The target is a DUF1398 family protein from Bacillaceae: MLDELSQRGINEYEIEVATGQATYKGVYKEFKTDSQVNLVVSDNFNRKKVLAAIANISLPFLAFLQEIAEAGIVSYRVLIQEKKVLYLGARGEEIEEQLKI

The starting nanobody, numbered sequentially along its chain like the target, is: QVQLQESGGGLVQAGGSLRLSCAASGGDFSLLSMAWFRQAPGKAREFAAGIEPFGGYTDYEDSVKGRFTISRDNAKNTMYLQMNSLKPEDTAVYYCAASRIPLLRFLRHRENYQYWGKGTQVTVSS

This is the structural model for those sequences.
Amino acid sequence: MLDELSQRGINEYEIEVATGQATYKGVYKEFKTDSQVNLVVSDNFNRKKVLAAIANISLPFLAFLQEIAEAGIVSYRVLIQEKKVLYLGARGEEIEEQLKI
Amino acid sequence: QVQLQESGGGLVQAGGSLRLSCAASGGDFSLLSMAWFRQAPGKAREFAAGIEPFGGYTDYEDSVKGRFTISRDNAKNTMYLQMNSLKPEDTAVYYCAASRIPLLRFLRHRENYQYWGKGTQVTVSS
């Protein structure tokens, strides 16, 4: 029962870009991963640089985090059911990516 | 330290089925991104299927899509690969891999996985 609820309960997660730490939010529980890195997020939001990082399918995960940190992204949310990613800058800037899966 | 052990490989005729298991220990299984990679003789290890933590998102290499199903049972700390309609070109050593990063579209990148099993042989005869 508890495992079934856990398996069914996760509908989104958020990545803190500076640390790579994920927070999974389900119906009944939150789960956090360990910090993976210690990146500096730029004060300057750069929409073109974010879009370029998204388009570069060859980037491994940590290289991707570095690129969007340099572009001023503080976090992103993955909406699993909707197959979307929402990237957030420090002043409320937002970029939406529709996943092709 | 996460440790992974594959099982369920073997010899099967073309058109047959196998179910691979990957038992994990030494970590919080529910938070692992996991995948199956395979290595045919003389070839590089390549992505076959991957699954996000908690089983919310899966991805498949095109040649196995519709025939293979990845799943996980978090209560048993085990990931599975159901392989149906097997072909001789599916012959390979199959490796279980895990990462503590939620990988999503990065599930396919071998570089993102820190933990690996020793592999289980799957042989599909014609």

Every structure here is computed, and every effect on binding is a prediction drawn from those models rather than a measurement.

## Mutant 1: position 106

We begin with valine in place of Phe106, in the nanobody's CDR3, and predicted affinity falls. The phenylalanine rests against the target's Pro60, Phe61 and Phe64, whereas the mutant cannot be placed reliably on the target. A short, branched side chain probably lacks the reach to engage that patch. We keep the starting sequence as the working design.

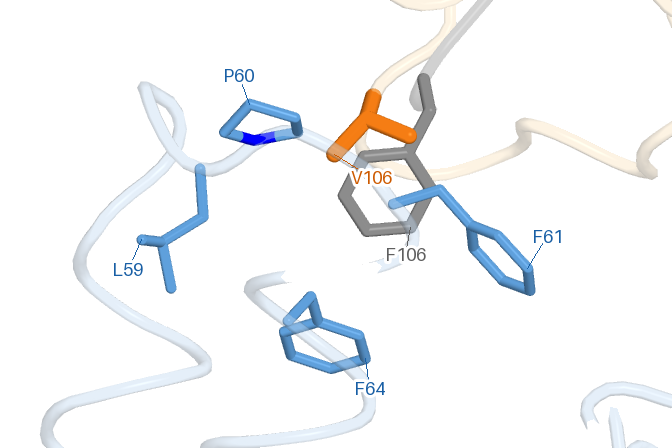
Valine in place of Phe106 near target Pro60, Phe61 and Phe64, with the old side chain gray, the new one orange and the target's residues blue. In every panel, a dashed line is a polar contact in that particular model; only those that persist from model to model count as bonds in the text.

## Mutant 2: position 54

With valine in place of Phe54, in CDR2, predicted affinity holds steady. The ring lies against target Ile10, Tyr24 and Phe31; in a shifted pose, valine meets Leu5, Tyr24 and Ile80. The nanobody's Leu31 also reaches target Leu5, while its Glu52 loses a hydrogen bond to target Tyr13. One set of hydrophobic contacts seems to substitute for another, and we leave the working design alone.

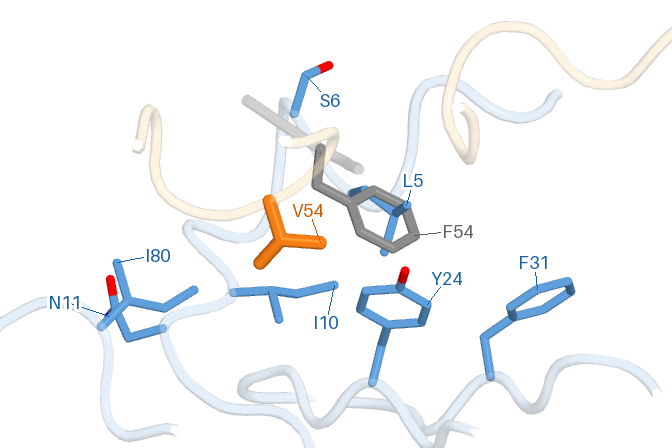
Valine in place of Phe54, with target Leu5, Ile10, Tyr24, Phe31 and Ile80.

## Mutant 3: positions 54 and 106

Now we put asparagine in place of both Phe54 and Phe106. Predicted affinity falls sharply. Both rings sit on hydrophobic target surfaces, and without them no dependable binding arrangement emerges. Small polar amides are plausibly poor partners for those surfaces, although we cannot divide the loss between them. The mutant is dropped.

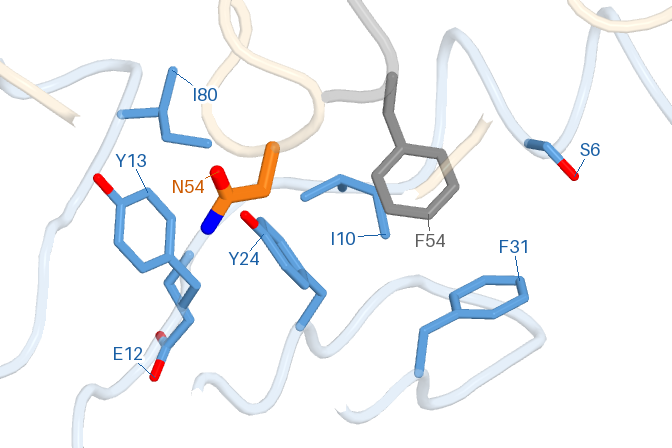
Asparagine in place of Phe54, laid onto the earlier design's pose, near target Ile10, Tyr24 and Phe31.

## Mutant 4: positions 103 and 105

Alanine in place of Leu103 and proline in place of Arg105, both in CDR3, make predicted affinity fall. Leu103 only grazes target Phe61, but Arg105 forms a salt bridge with target Glu97 and a hydrogen bond to Tyr87. Proline can supply neither and restricts the backbone, so it is the likelier culprit. The mutant's pose is too uncertain to tell us more, and we keep neither substitution.

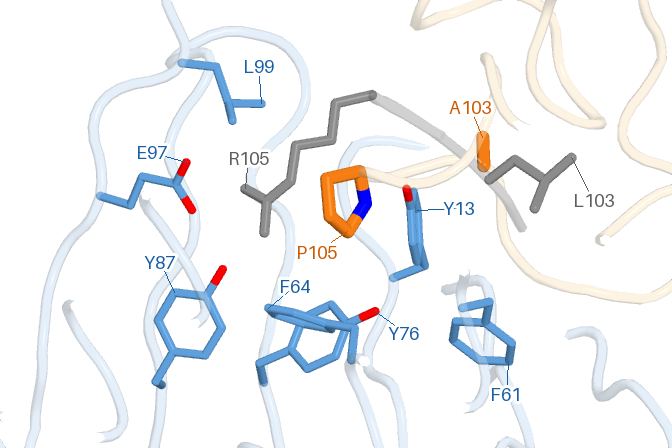
Alanine in place of Leu103 and proline in place of Arg105, with target Phe61, Tyr87 and Glu97.

## Mutant 5: positions 53 and 57

Back in CDR2, we have valine in place of Pro53 and arginine in place of Tyr57. Predicted affinity is essentially unchanged. Valine retains little of proline's contact with target Tyr24, and arginine exchanges tyrosine's contact with target Ile101 for a hydrogen bond to the Lys100 backbone. The nanobody's Asp28 also gains a salt bridge with target Arg8. Polar gains may offset lost packing; the working design stands.

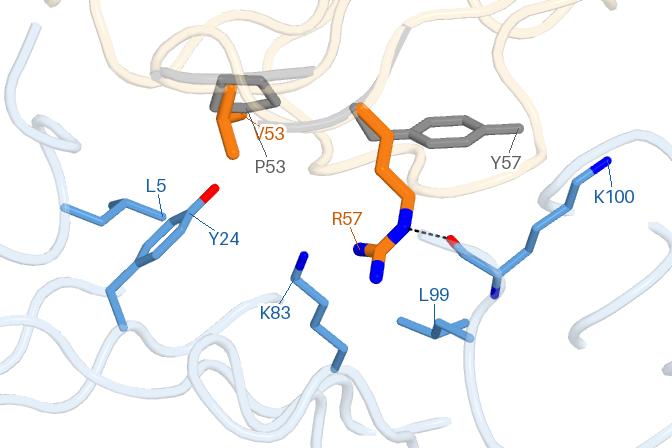
Valine in place of Pro53 and arginine in place of Tyr57, with the old binder laid onto the new pose, near target Tyr24 and Lys100.

## Mutant 6: positions 57 and 106

Predicted affinity falls with histidine in place of Tyr57 and isoleucine in place of Phe106. The original rings touch target Ile101 and the patch around Phe61, respectively, and the mutant has no trustworthy pose. Isoleucine is branched near the backbone like valine, so the problem of the first mutant may be recurring, though histidine could contribute. We set both aside.

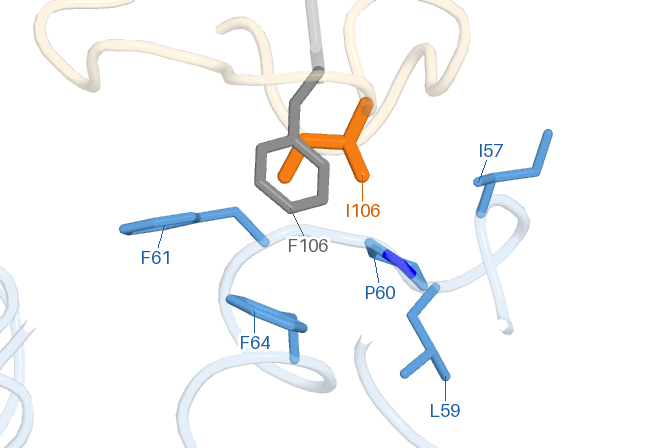
Isoleucine in place of Phe106, beside target Pro60, Phe61 and Phe64.

## Mutant 7: positions 31 and 54

Consider phenylalanine in place of Leu31, in CDR1, with alanine in place of Phe54. Predicted affinity stays about level. Where leucine touched target Tyr24, the new ring spreads across target Leu5, Arg8, Ile10, Tyr24 and Phe31. Alanine makes only glancing contacts, the pose shifts, and the nanobody's Pro53 leaves Tyr24. A ring from CDR1 appears to cover for the one removed from CDR2, but we do not carry the pair forward.

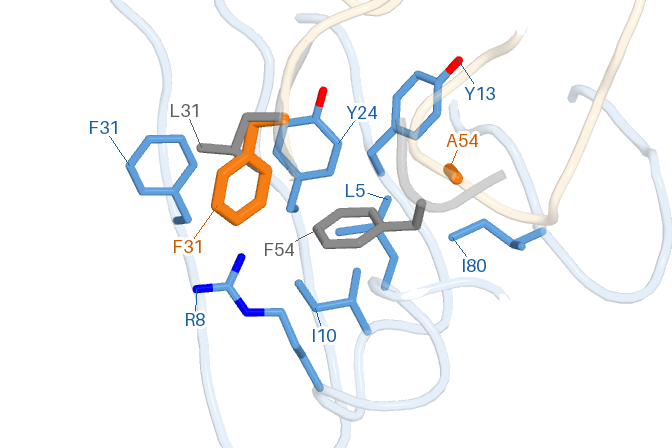
Phenylalanine in place of Leu31 and alanine in place of Phe54, with the old binder laid onto the new pose, near target Leu5, Ile10, Tyr24 and Phe31.

## Mutant 8: position 111

Aspartate in place of Glu111, in CDR3, makes no real difference to predicted affinity. Glutamate just brushes target Pro60, and the shorter acid has no lasting contact. The nanobody's His109 moves its hydrogen bond from the backbone of target Ile57 to that of Ser58, and Phe106 leaves Pro60. Position 111 looks peripheral, and glutamate stays.

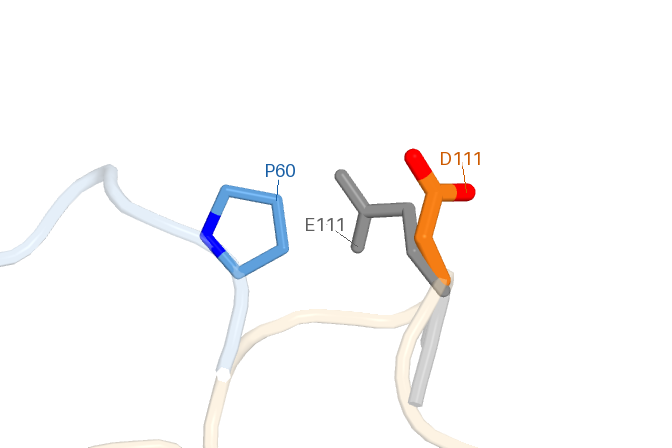
Aspartate in place of Glu111, near target Pro60.

## Mutant 9: positions 30 and 101

Next come isoleucine in place of Ser30, in CDR1, and threonine in place of Ile101, in CDR3. Predicted affinity rises. Position 30 makes no consistent contact with either side chain. At 101, isoleucine simply leans on target Gln36 and Phe61, while threonine hydrogen-bonds to Gln36 and still touches Phe61. Its hydroxyl and methyl suit that mixed polar and aromatic site, a plausible explanation, although the substitutions are not tested separately. This mutant becomes the working design.

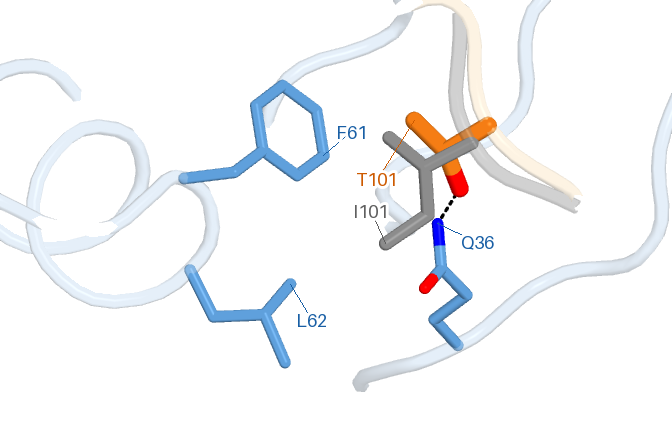
Threonine in place of Ile101, with target Gln36 and Phe61.

## Mutant 10: position 33

When we put threonine in place of Ser33, in CDR1, predicted affinity hardly moves. Neither residue has a persistent contact with the target. The hydrogen bond from the nanobody's Glu52 to target Tyr13 disappears again, suggesting that it contributes little. We keep serine.

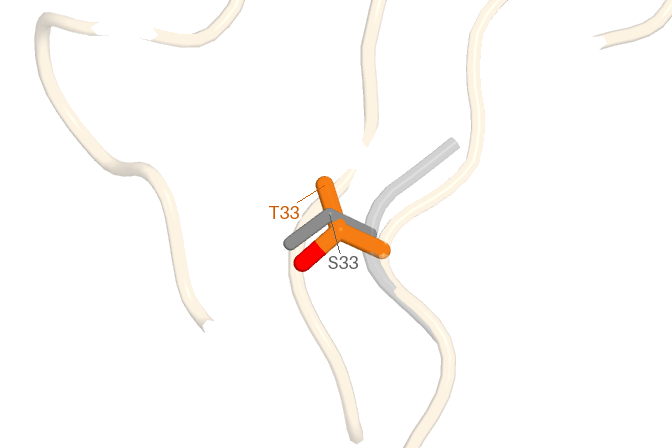
Threonine in place of Ser33, with no target residue close enough to be drawn.

## Mutant 11: positions 54 and 106

This mutant has tyrosine in place of Phe54 and isoleucine in place of Phe106, and predicted affinity falls steeply. In the working design, Phe54 sits among target Leu5, Ile10, Tyr24 and Phe31, while Phe106 covers Leu59, Pro60, Phe61 and Phe64. The mutant yields no convincing pose. Isoleucine at 106 is already suspect, and a hydroxyl in the hydrophobic site around 54 may add a cost. Both are discarded.

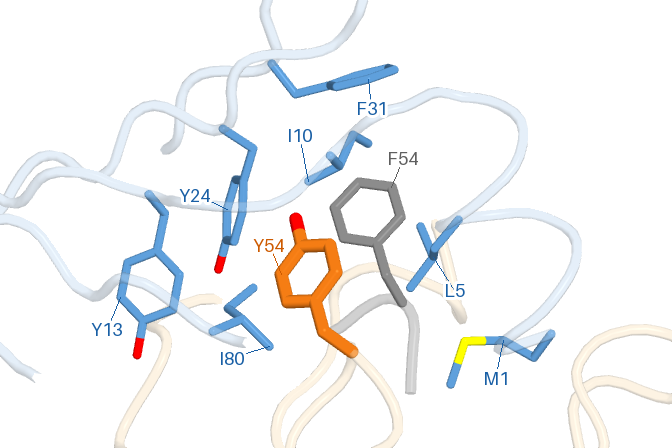
Tyrosine in place of Phe54, near target Leu5, Ile10, Tyr24 and Phe31.

## Mutant 12: positions 54 and 106

At the same positions, take valine in place of Phe54 and arginine in place of Phe106. Predicted affinity rises. Arginine gives up most of the ring's packing but keeps target Phe64 and hydrogen-bonds to the backbone of target Ala53, Asn56 and Leu59. Its long stem can lie along a hydrophobic surface while its tip reaches backbone carbonyls.

The pose shifts, bringing valine against target Leu5 and Ile80 and the nanobody's Ile30 against Leu5. The nanobody's Glu52 and Arg105 lose their hydrogen bonds to target Tyr13 and Tyr87. Valine alone was neutral earlier, which points toward arginine, though the background now differs. Both substitutions enter the working design.

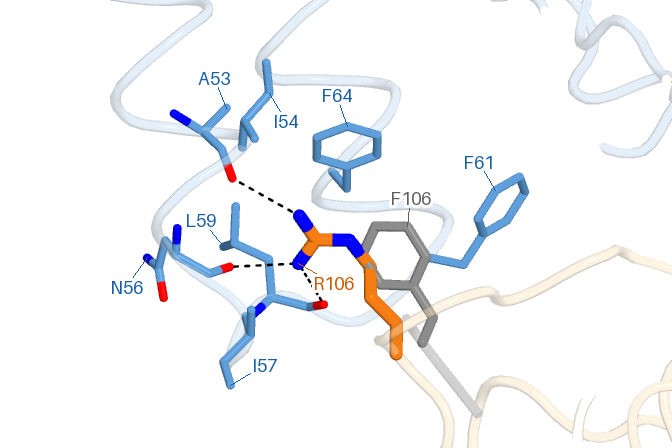
Arginine in place of Phe106, with target Ala53, Asn56, Leu59 and Phe64.

## Mutant 13: positions 28 and 104

With threonine in place of Asp28, in CDR1, and tyrosine in place of Leu104, in CDR3, predicted affinity falls a long way. Threonine loses a faint contact with target Phe31. Leucine touched target Leu99, and tyrosine adds Phe64, Val85 and Tyr87, with hydrogen bonds to Tyr87 and Glu97. The nanobody's Asn112 does slip off target Phe61, but these contacts do not explain so large a loss. We retain the working design.

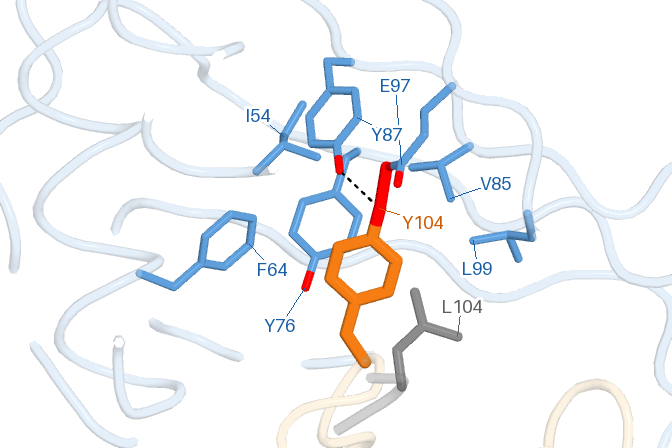
Tyrosine in place of Leu104, among target Phe64, Val85, Tyr87, Glu97 and Leu99.

## Mutant 14: positions 31 and 106

Here we try valine in place of Leu31 and tryptophan in place of Arg106. Again there is a large fall in predicted affinity. Valine keeps target Tyr24 but loses target Phe31 and a backbone hydrogen bond to Tyr24. Tryptophan lies against target Phe61 and Phe64 and bonds to the Leu59 backbone, without arginine's bonds to Ala53 and Asn56. The pose shifts, and the nanobody's Ile30 leaves target Leu5. Either substitution could be responsible, and neither is kept.

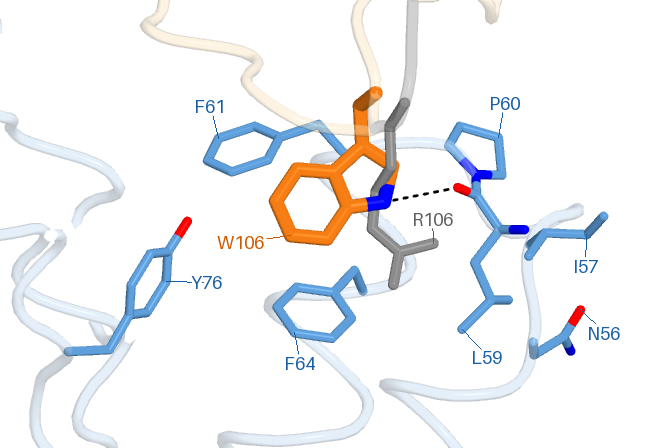
Tryptophan in place of Arg106, near target Asn56, Leu59, Phe61 and Phe64.

## Mutant 15: position 100

Glutamate in place of Arg100, in CDR3, leaves predicted affinity much as it was. Both side chains only skim target Tyr24 and Thr33, which may be why reversing the charge matters so little. The nanobody's Leu104 trades target Leu99 for Phe64 and Tyr76. Arginine remains in the working design.

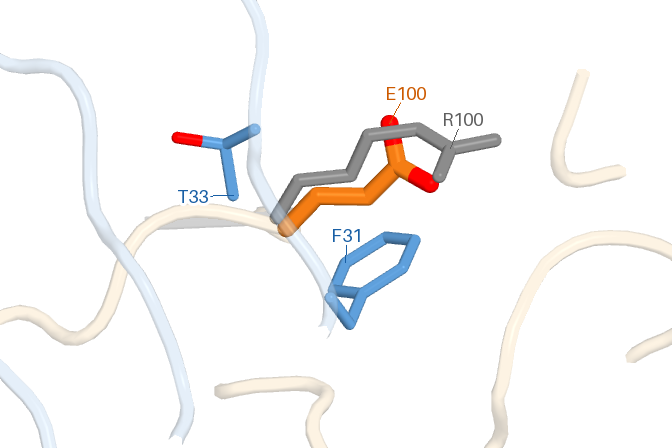
Glutamate in place of Arg100, near target Phe31 and Thr33.

## Mutant 16: position 110

Further along CDR3, we put proline in place of Arg110, and predicted affinity rises. Neither residue holds a contact with the target, so the effect is probably indirect, perhaps through a stiffer loop. The nanobody's Arg106 gains a backbone hydrogen bond with target Ile54 while losing those with Asn56 and Leu59, and its Asn112 loses packing against target Phe61. Its Leu104 settles against target Phe64 and Tyr76, but that also happened in the previous mutant without benefit. We adopt this as the working design.

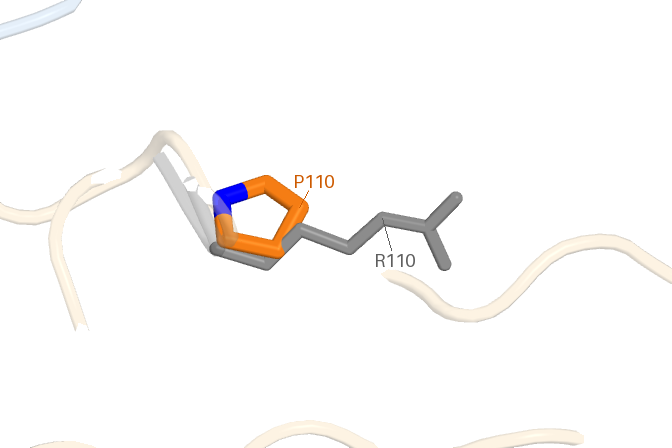
Proline in place of Arg110, with no target residue near enough to be drawn.

## Mutant 17: positions 106 and 109

Tyrosine in place of Arg106, together with threonine in place of His109, makes predicted affinity fall. Tyrosine keeps the hydrogen bond to the target's Ala53 backbone and adds packing with Leu59 and Phe61, but loses the bond to Ile54. Threonine preserves histidine's contact with target Pro60 and bonds to the Ser58 backbone.

Elsewhere, the nanobody's Arg105 and Asn112 regain target Tyr87 and Phe61, while its Leu104 leaves Phe64 and Tyr76 and its framework Asn74 loses a hydrogen bond to target Glu4. These mixed changes give no clear cause, and we keep neither substitution.

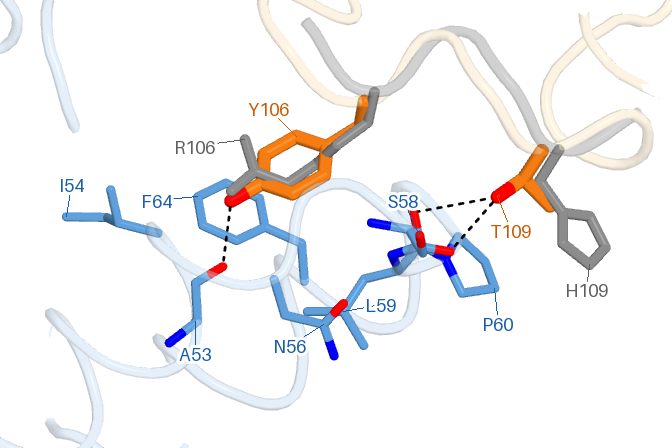
Tyrosine in place of Arg106 and threonine in place of His109, with target Ala53, Ile54, Ser58, Pro60 and Phe64.

## What the predictions favor

The best design is mutant 16, carrying Ile30, Val54, Thr101, Arg106 and Pro110. Its predicted affinity is far above that of the start, and its modelled interface is moderately confident.

Its sequence is: QVQLQESGGGLVQAGGSLRLSCAASGGDFILLSMAWFRQAPGKAREFAAGIEPVGGYTDYEDSVKGRFTISRDNAKNTMYLQMNSLKPEDTAVYYCAASRTPLLRRLRHPENYQYWGKGTQVTVSS

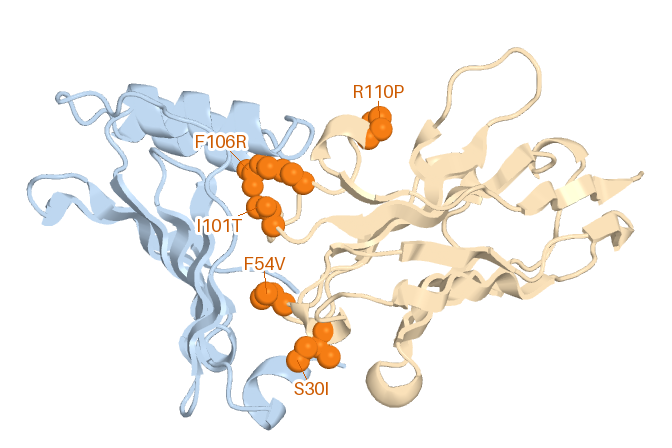
The whole final complex, with the target pale blue, the nanobody pale orange and the side chains that differ from the start as orange spheres.

CDR3 carries most of the interface. The predictions favor a small hydrogen-bonding side chain at 101, beside target Gln36 and Phe61, and keep Pro102 against target Tyr13, Ile15, Ala22 and Tyr24. They retain Leu104 against target Phe64 and Tyr76, and Arg105 paired with target Glu97. At 106 they favor arginine, long enough to lie along target Phe64 and bond to the backbone around Ala53. Proline at 110 helps without direct contact.

CDR1 and CDR2 supply hydrophobic side chains: Ile30 at target Leu5, Leu31 at target Tyr24 and Phe31, and Val54 at target Tyr13 and Ile80. Position 54 need not be aromatic.

The clearest thing to avoid is a short, branched residue at 106. Asparagine there, asparagine or tyrosine at 54, proline at 105, tyrosine at 104, valine at 31, and tryptophan or tyrosine replacing Arg106 also accompany falls in predicted affinity, though always alongside another substitution. Extra contacts alone do not ensure a better prediction against this target.